Designing a minibinder against a plant Tnp1/En/Spm-like domain

A tryptophan on a β-strand is the largest side chain at the site considered here. The target is a transposase Tnp1/En/Spm-like domain-containing protein from Mesangiospermae, possibly a single domain of it, and the binder is a 68-residue miniprotein. All structures and shifts in binding described here come from computation, not experiment.

Target: MLISINLYLTMSFIFYFRSIKNSKKKCNLLDISGSGKIVAEGHWSSSDPNQLVHFVPLGPNAMRVWVDMPSIPDALLWRPTSELECIKDAVGTTIAWPSKKVVVL

Starting binder: MAKLYRFSNGNDPIIYLLETEDGRYFVKDEGDDNWIPVTVISEKATKSGKLVRFKFDDGTTLLHYLIQ

Structure prediction before any mutation:
Amino acid sequence: MLISINLYLTMSFIFYFRSIKNSKKKCNLLDISGSGKIVAEGHWSSSDPNQLVHFVPLGPNAMRVWVDMPSIPDALLWRPTSELECIKDAVGTTIAWPSKKVVVL
Amino acid sequence: MAKLYRFSNGNDPIIYLLETEDGRYFVKDEGDDNWIPVTVISEKATKSGKLVRFKFDDGTTLLHYLIQ
Repeated sequence: MLISINLYLTMSFIFYFRSIKNSKKKCNLLDISGSGKIVAEGHWSSSDPNQLVHFVPLGPNAMRVWVDMPSIPDALLWRPTSELECIKDAVGTTIAWPSKKVVVL
Repeated sequence: MAKLYRFSNGNDPIIYLLETEDGRYFVKDEGDDNWIPVTVISEKATKSGKLVRFKFDDGTTLLHYLIQ
């Protein structure tokens, strides 16, 4: 067992998740089609290519983003799954989004 | 009889869902001993099980996969 413990590892994930909605990590997700339109509001979580997003590594040039509020609910996801095809499907979870399409607020 | 389920989102720590006999739901994870009340606002069958959306009393929502 790893002995390395830090504050967020010893803290409840649920408590932490509910506390960060007013965080400095707020962002907008831009449409992947290049239209420039905002498809969702969210908060960014990680750019580590080795972190998993729905059981798949994030990979390069991507950010892991929590989807908080849809703006264009039917906008297609960059990396859909059989369960998650559009922005509206992803509210309350993370998705991978191209880093160049994430606008940090 | 109360039922206990485990949920994952593929990266973050496992969360546990307690369903009481009278149909109330509570969640917790390994980082806290307290059960927090939630409502289940949607369920969707998946090939590997079920995808469930929970809502906390402050309106925060969380979407996780039921695991075996």

In the starting model, the binder's sixth strand makes a backbone hydrogen bond to the target's Gly92, and its side chains reach the tryptophan, Trp66, as well as the target's His54 and Phe55. Other parts of the binder meet the target's Phe13, Ile14 and Glu83. Each round alters the running best, which at first is the starting design.

Round 1. D12I+K44Y is predicted to diminish binding. In the starting design, the binder's loop residue Asp12 forms a salt bridge with the target's Arg64 and rests against its Phe13, while Lys44, on the fourth strand, hydrogen-bonds to the backbone of the target's Glu83. Isoleucine cannot form a salt bridge, and tyrosine replaces a flexible charged chain with a ring. The variant has no reliable modelled placement, and either substitution could be responsible.

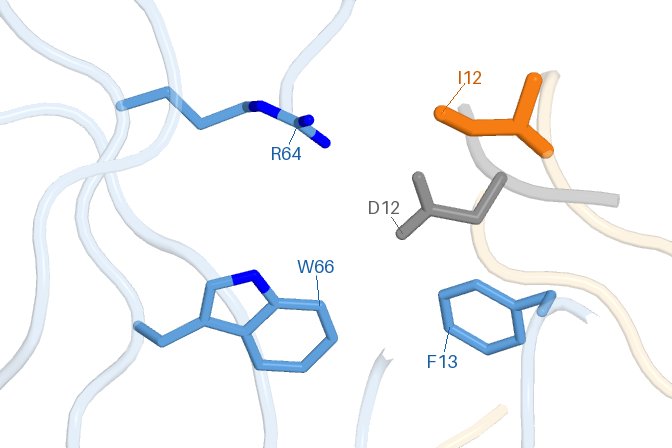
D12I overlaid on the earlier design's pose near the target's Phe13, Arg64 and Trp66, with the old side chain gray, the new one orange and target residues blue. Each close-up shows one of several predicted models, with close polar atoms joined by dashes; the text counts only contacts that most of the models share.

Round 2. With P13L+L63Y, affinity is expected to fall. The binder's Pro13 sits in a loop against the target's Phe13, and Leu63, on the sixth strand, pairs its backbone with the target's Gly92 and leans on Thr93. Removing proline may loosen the loop, and tyrosine may fit the strand edge poorly, but the variant's position is too uncertain to check either idea.

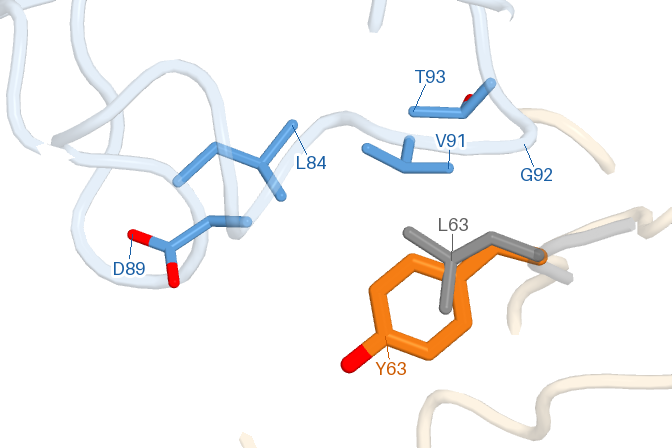
L63Y with the target's Leu84, Val91, Gly92 and Thr93.

Round 3. D12L+D29E is expected to reduce affinity, and the complex is again poorly defined. Leucine gives up the salt bridge from the binder's Asp12 to the target's Arg64. Asp29, on the third strand, hydrogen-bonds to the target's Ser12 and to the backbone of its Phe13 and Ile14. Glutamate keeps the charge, but its extra carbon could misalign those bonds. The starting design remains the running best.

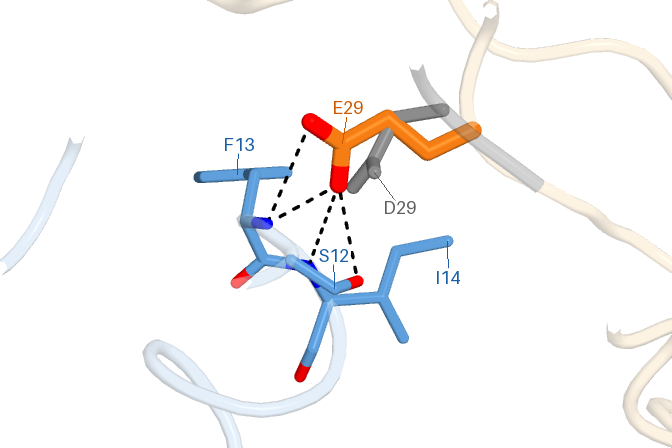
D29E beside the target's Ser12, Phe13 and Ile14.

Round 4. F7M+S8T is predicted to boost binding. Both positions lie on the binder's first strand, and neither phenylalanine nor methionine at 7 keeps steady contact with the target. Ser8 only grazes the target's Phe55, whereas Thr8, with its added methyl group, settles against the ring. The binder's Gly10 also gains a backbone hydrogen bond with Phe55 and its His64 meets the target's Phe13, while Pro13 and Thr60 lose contacts. A closer fit at Phe55 is a plausible cause, though neither substitution is tried alone. Both are carried forward.

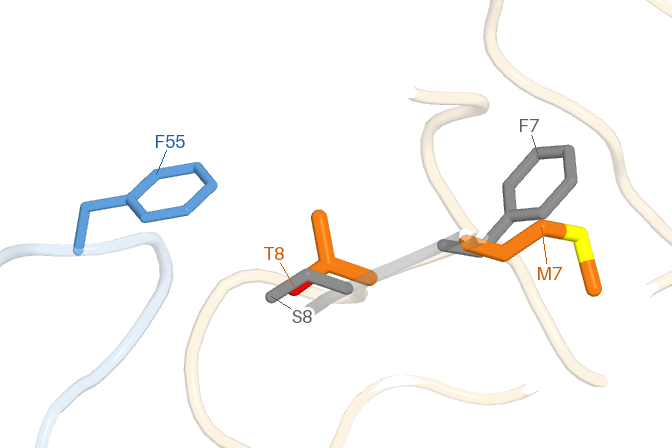
S8T and F7M, with the target's Phe55.

Round 5. N9D+D33K+S48H+T61Q is expected to enhance affinity. In the binder's loops, position 9 goes from light contact to resting on the target's Trp66, and His48 reaches the target's Phe55, which serine did not. Histidine offers a flat ring suited to an aromatic neighbour. Loop position 33 stays clear of the target, strand position 61 remains marginal, and the binder's Asp12 leaves the target's Phe13. Positions 9 and 48 are the likelier contributors, and all four substitutions enter the running best.

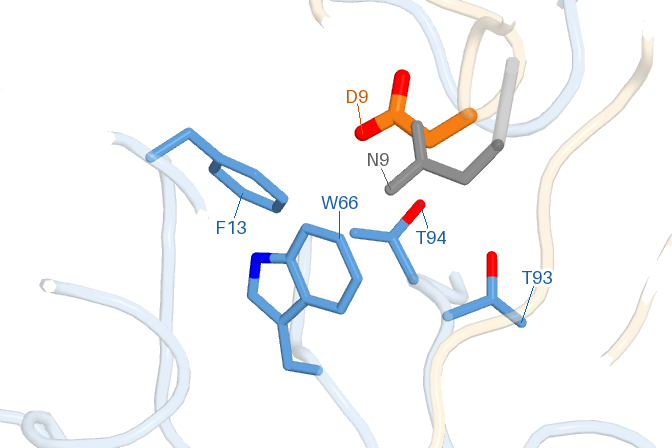
N9D among the target's Phe13, Trp66, Thr93 and Thr94.

Round 6. D29P is predicted to diminish binding. Proline lacks the carboxylate that held the target's Ser12, Phe13 and Ile14, and instead touches its Ser19. The binder shifts: its Val27 and Phe56 leave the target's Ile14, and its Asn11 loses a hydrogen bond to the backbone of the target's Leu52. Asp29 appears to help set this pose, although proline's poor fit in a strand may also matter.

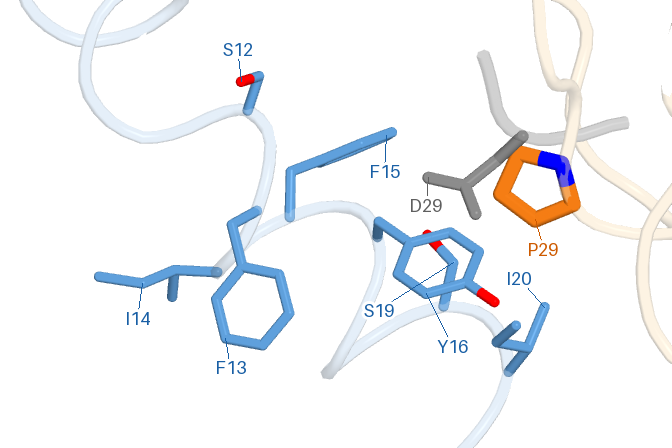
D29P along the target's stretch from Ser12 to Ile20.

Round 7. For I14T+D29L+Q61T+Y65K, the prediction is a large drop in affinity. The binder's Ile14, in a loop, and Gln61, on the sixth strand, have little or no contact to lose. Leucine, however, cannot make the hydrogen bonds of Asp29, and lysine removes the sixth-strand Tyr65, which hydrogen-bonds to the target's His54 and lies against both His54 and Phe55. These two are the natural suspects, but no dependable pose emerges.

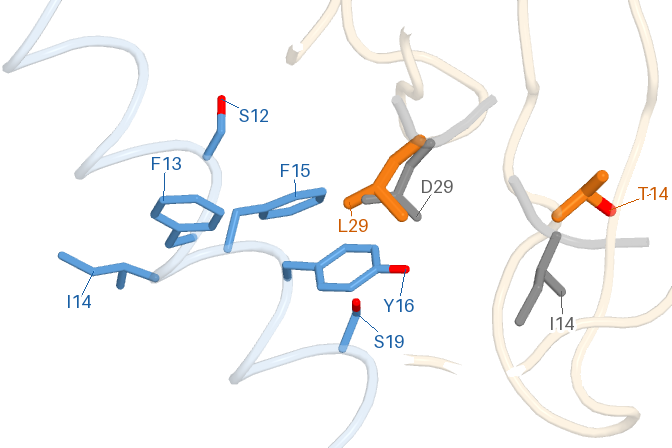
D29L and I14T, with the target's Ser12, Phe13, Ile14 and their neighbours.

Round 8. K44V+Y65K is expected to reduce affinity sharply, and the variant cannot be placed with any certainty. The binder's Lys44 by now only brushes the target's Ser82 and Glu83, so valine removes little direct contact. Losing Tyr65, a change shared with the previous round, is the more probable cause: a flexible lysine offers no flat face to the target's His54 and Phe55.

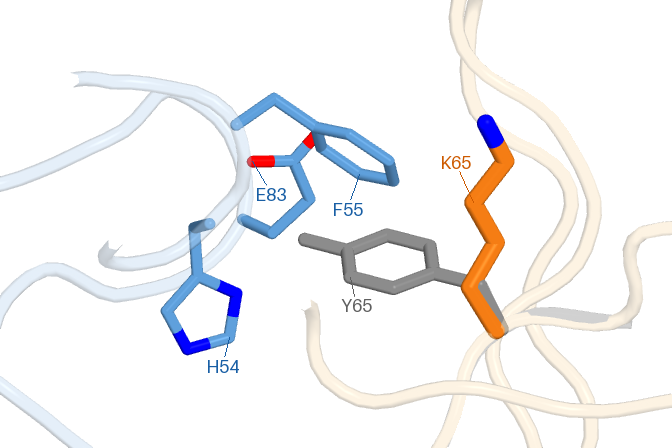
Y65K superimposed on the earlier design's pose, with the target's His54, Phe55 and Glu83.

Round 9. Binding is predicted to get a boost from W35F+H64M. Loop position 35 makes no steady contact with either ring. On the sixth strand, His64 only skims the target's Phe13 and Trp66, but Met64 lies against Trp66, where a pliable, nonpolar chain suits the broad indole. The pose shifts, with the binder's Asp9 gaining hydrogen bonds to the target's His54 backbone and Thr94, and Leu63 gaining a backbone hydrogen bond to the target's Thr93. In exchange, the binder's Thr8 and Gly10 release the target's Phe55, and Val27 leaves its Ile14. Methionine seems the likelier driver, and the pair is kept.

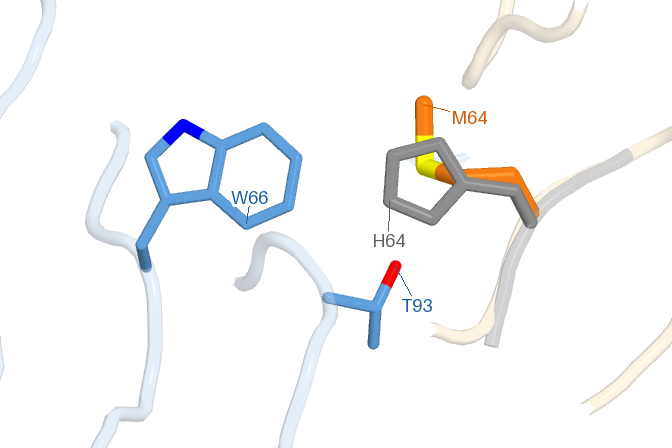
H64M by the target's Trp66 and Thr93, with the old binder laid onto the new pose.

Round 10. I15T is predicted to leave binding about the same. Ile15, on the binder's second strand, has only a glancing contact with the target's Trp66, and the smaller threonine has no steady one. The binder's Met64 slips off Trp66 while Gly10 regains its backbone bond with the target's Phe55, changes that may offset each other. The running best retains Ile15.

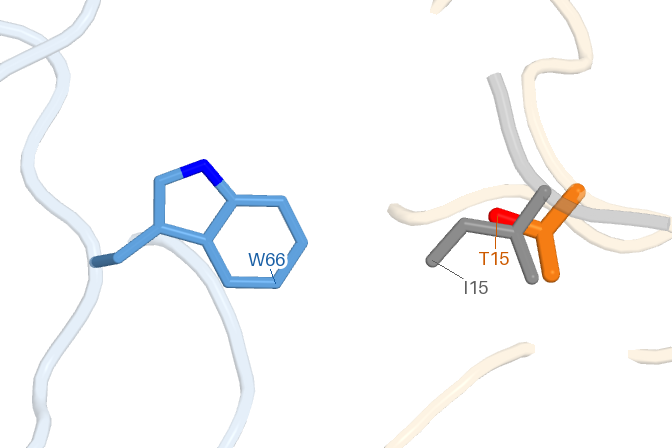
I15T near the target's Trp66.

Round 11. L51E+D57N is predicted to diminish binding greatly, and the binder finds no well-defined position. Leu51, on its fifth strand, rests against the target's Glu83, so glutamate here would bring like charges together. Repulsion is a reasonable inference, since the binder's loop residue Asp57 has no steady contact at this stage, although the two effects are not separated.

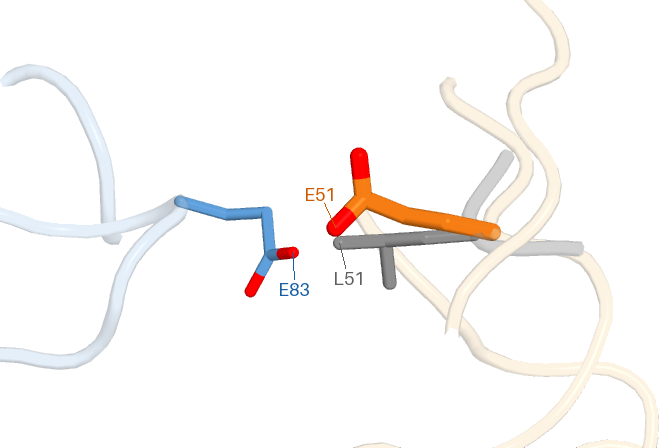
L51E overlaid on the earlier design's pose beside the target's Glu83.

Round 12. Y65E is expected to reduce affinity substantially. Glutamate keeps neither the tyrosine's hydrogen bond to the target's His54 nor its contact with His54 and Phe55. The binder moves toward the target's Phe13 and Ile14, and its Asp9 and Met64 lose hold of the target's Thr94 and Trp66, respectively. This substitution isolates position 65. Since lysine variants also fare badly, the loss of the phenolic ring is a better explanation than the sign of the charge.

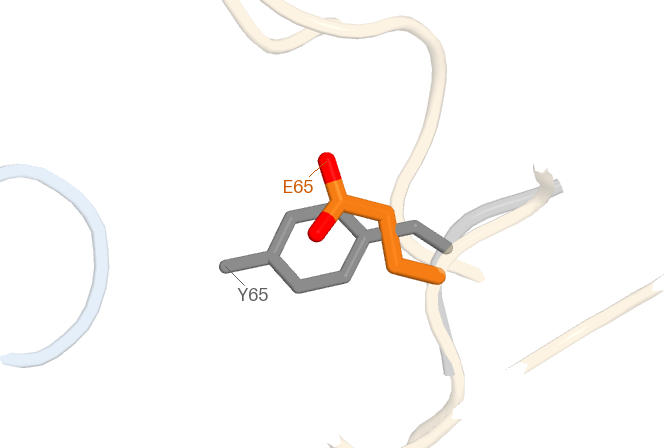
Y65E with the old binder laid onto the new pose, where no target residue is close enough to be drawn.

Round 13. A steep fall in affinity is expected from D9Y+H48D. In the running best, the binder's Asp9 pairs its backbone with the target's His54 and Phe55, forms a salt bridge with Arg64 and hydrogen-bonds to Thr94. Tyrosine trades this polar network for contact with the target's Phe13, Trp66 and Thr94, while aspartate at 48 loses the target's Phe55. As the pose shifts, the binder's Leu63 also loses its bond to the target's Thr93, and Met64 leaves Trp66. The added bulk apparently does not compensate for these losses.

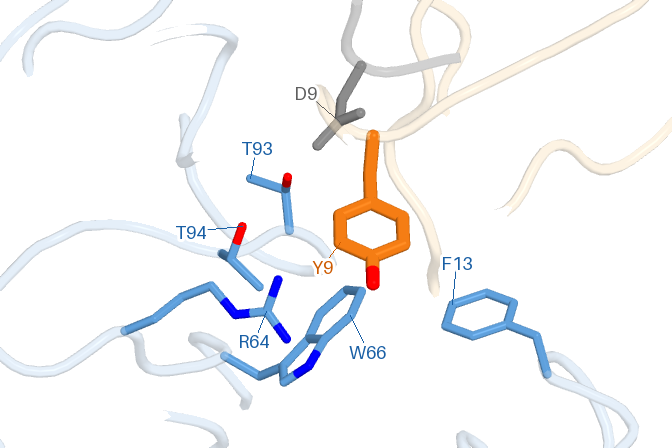
D9Y near the target's Phe13, Arg64, Trp66 and Thr94, with the old binder laid onto the new pose.

Round 14. N11D+H48S is predicted to diminish binding markedly. In the binder's loop, Asp11 keeps the asparagine's contacts with the target's Leu52 and adds a hydrogen bond to Gln51 and a salt bridge with Arg64. Ser48 still touches the target's Phe55. The pose shifts and the binder's Met64 leaves Trp66, but round 10 tolerates that same loss. The contacts therefore do not explain so large a decline.

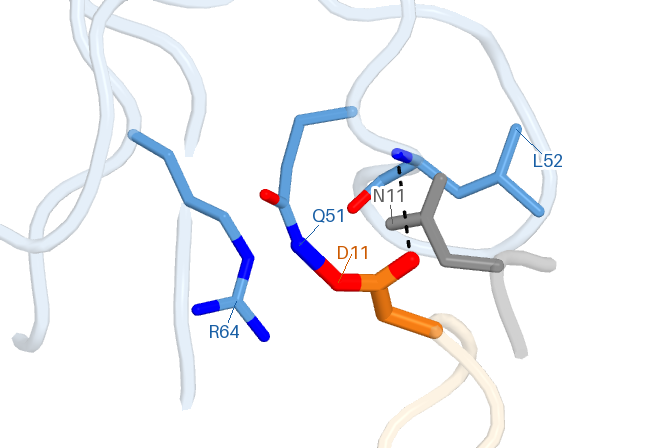
N11D with the target's Gln51, Leu52 and Arg64.

Round 15. D58S+L62R+L63F+Y65E is expected to reduce affinity by a wide margin. Loop position 58 stays marginal. On the sixth strand, Arg62 touches the target's Trp66 as leucine did, and Phe63 keeps its backbone bonds while reaching the target's Leu84 and Ala90. Glu65 touches the target's Phe55 but loses His54. In the shifted pose, the binder's Asp32 gains a salt bridge with the target's Lys21, and Arg53 loses its bond to the target's Asp89 backbone. Y65E is very costly by itself, so the other substitutions cannot be judged.

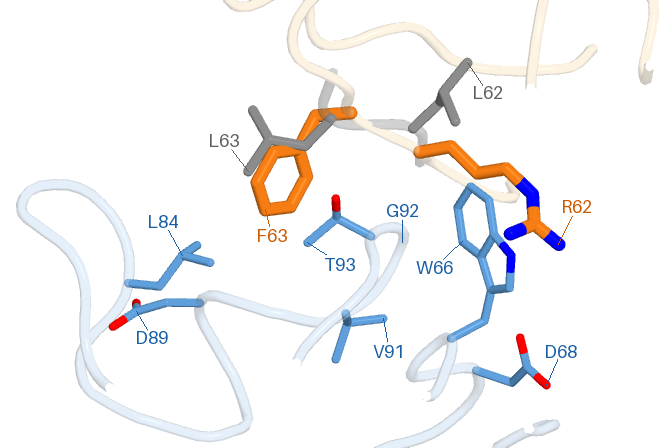
L63F and L62R near the target's Trp66, Leu84, Gly92 and Thr93.

Round 16. D32E is predicted to boost binding. The binder's loop residue Asp32 lightly brushes the target's Phe17, and the longer glutamate makes no steady contact. Elsewhere, the binder's Asn11 now lies against the target's Gln51 and hydrogen-bonds to it. The benefit appears indirect, and the contacts do not show how it arises. The substitution is kept.

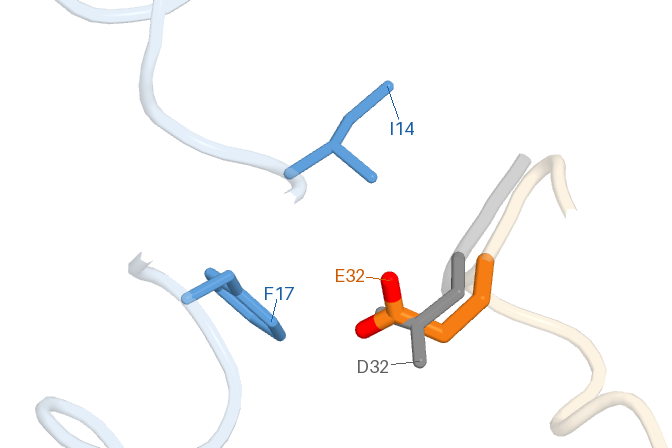
D32E with the target's Ile14 and Phe17.

The best design overall carries F7M+S8T+N9D+D32E+D33K+W35F+S48H+T61Q+H64M. It is predicted to bind far more strongly than the starting design, with a confidently modelled interface.

Final binder: MAKLYRMTDGNDPIIYLLETEDGRYFVKDEGEKNFIPVTVISEKATKHGKLVRFKFDDGTQLLMYLIQ

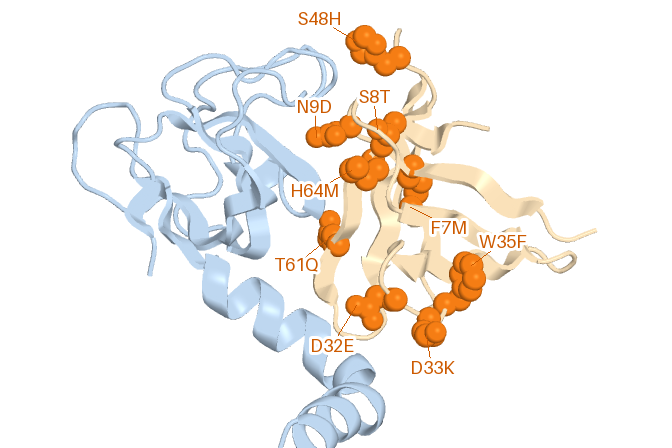
The whole final complex, with the target pale blue, the binder pale orange and side chains that differ from the start as orange spheres.

The predictions favor a binder that engages the target's His54 and Phe55 while running a strand alongside its Gly92 and Thr93. The clearest side-chain preference is tyrosine at binder position 65, which offers both a ring and a hydrogen bond. Grouped substitutions also support a short acidic residue at 9, facing the target's Arg64 and Thr94, histidine at 48 against its Phe55, and methionine at 64, which joins Leu62 on its Trp66. The binder's Leu63 supplies the backbone pairing, Asn11 holds the target's Gln51 and Leu52, and Arg53 bonds to the target's backbone at Asp89 and Val91. Around the target's Glu83, the favored model has positive or neutral side chains: the binder's Lys44, Thr46 and Leu51. Glutamate at 32 helps without steady contact.

The predictions argue against lysine or glutamate at binder position 65 and proline at 29, although Asp29 is no longer a steady contact in the final model. Less certainly, they disfavor an acid at 51, a bulky ring at 9, and aspartate at 11 combined with serine at 48. An added salt bridge or a larger side chain does not by itself ensure stronger predicted binding, so each is best judged together with the pose it produces.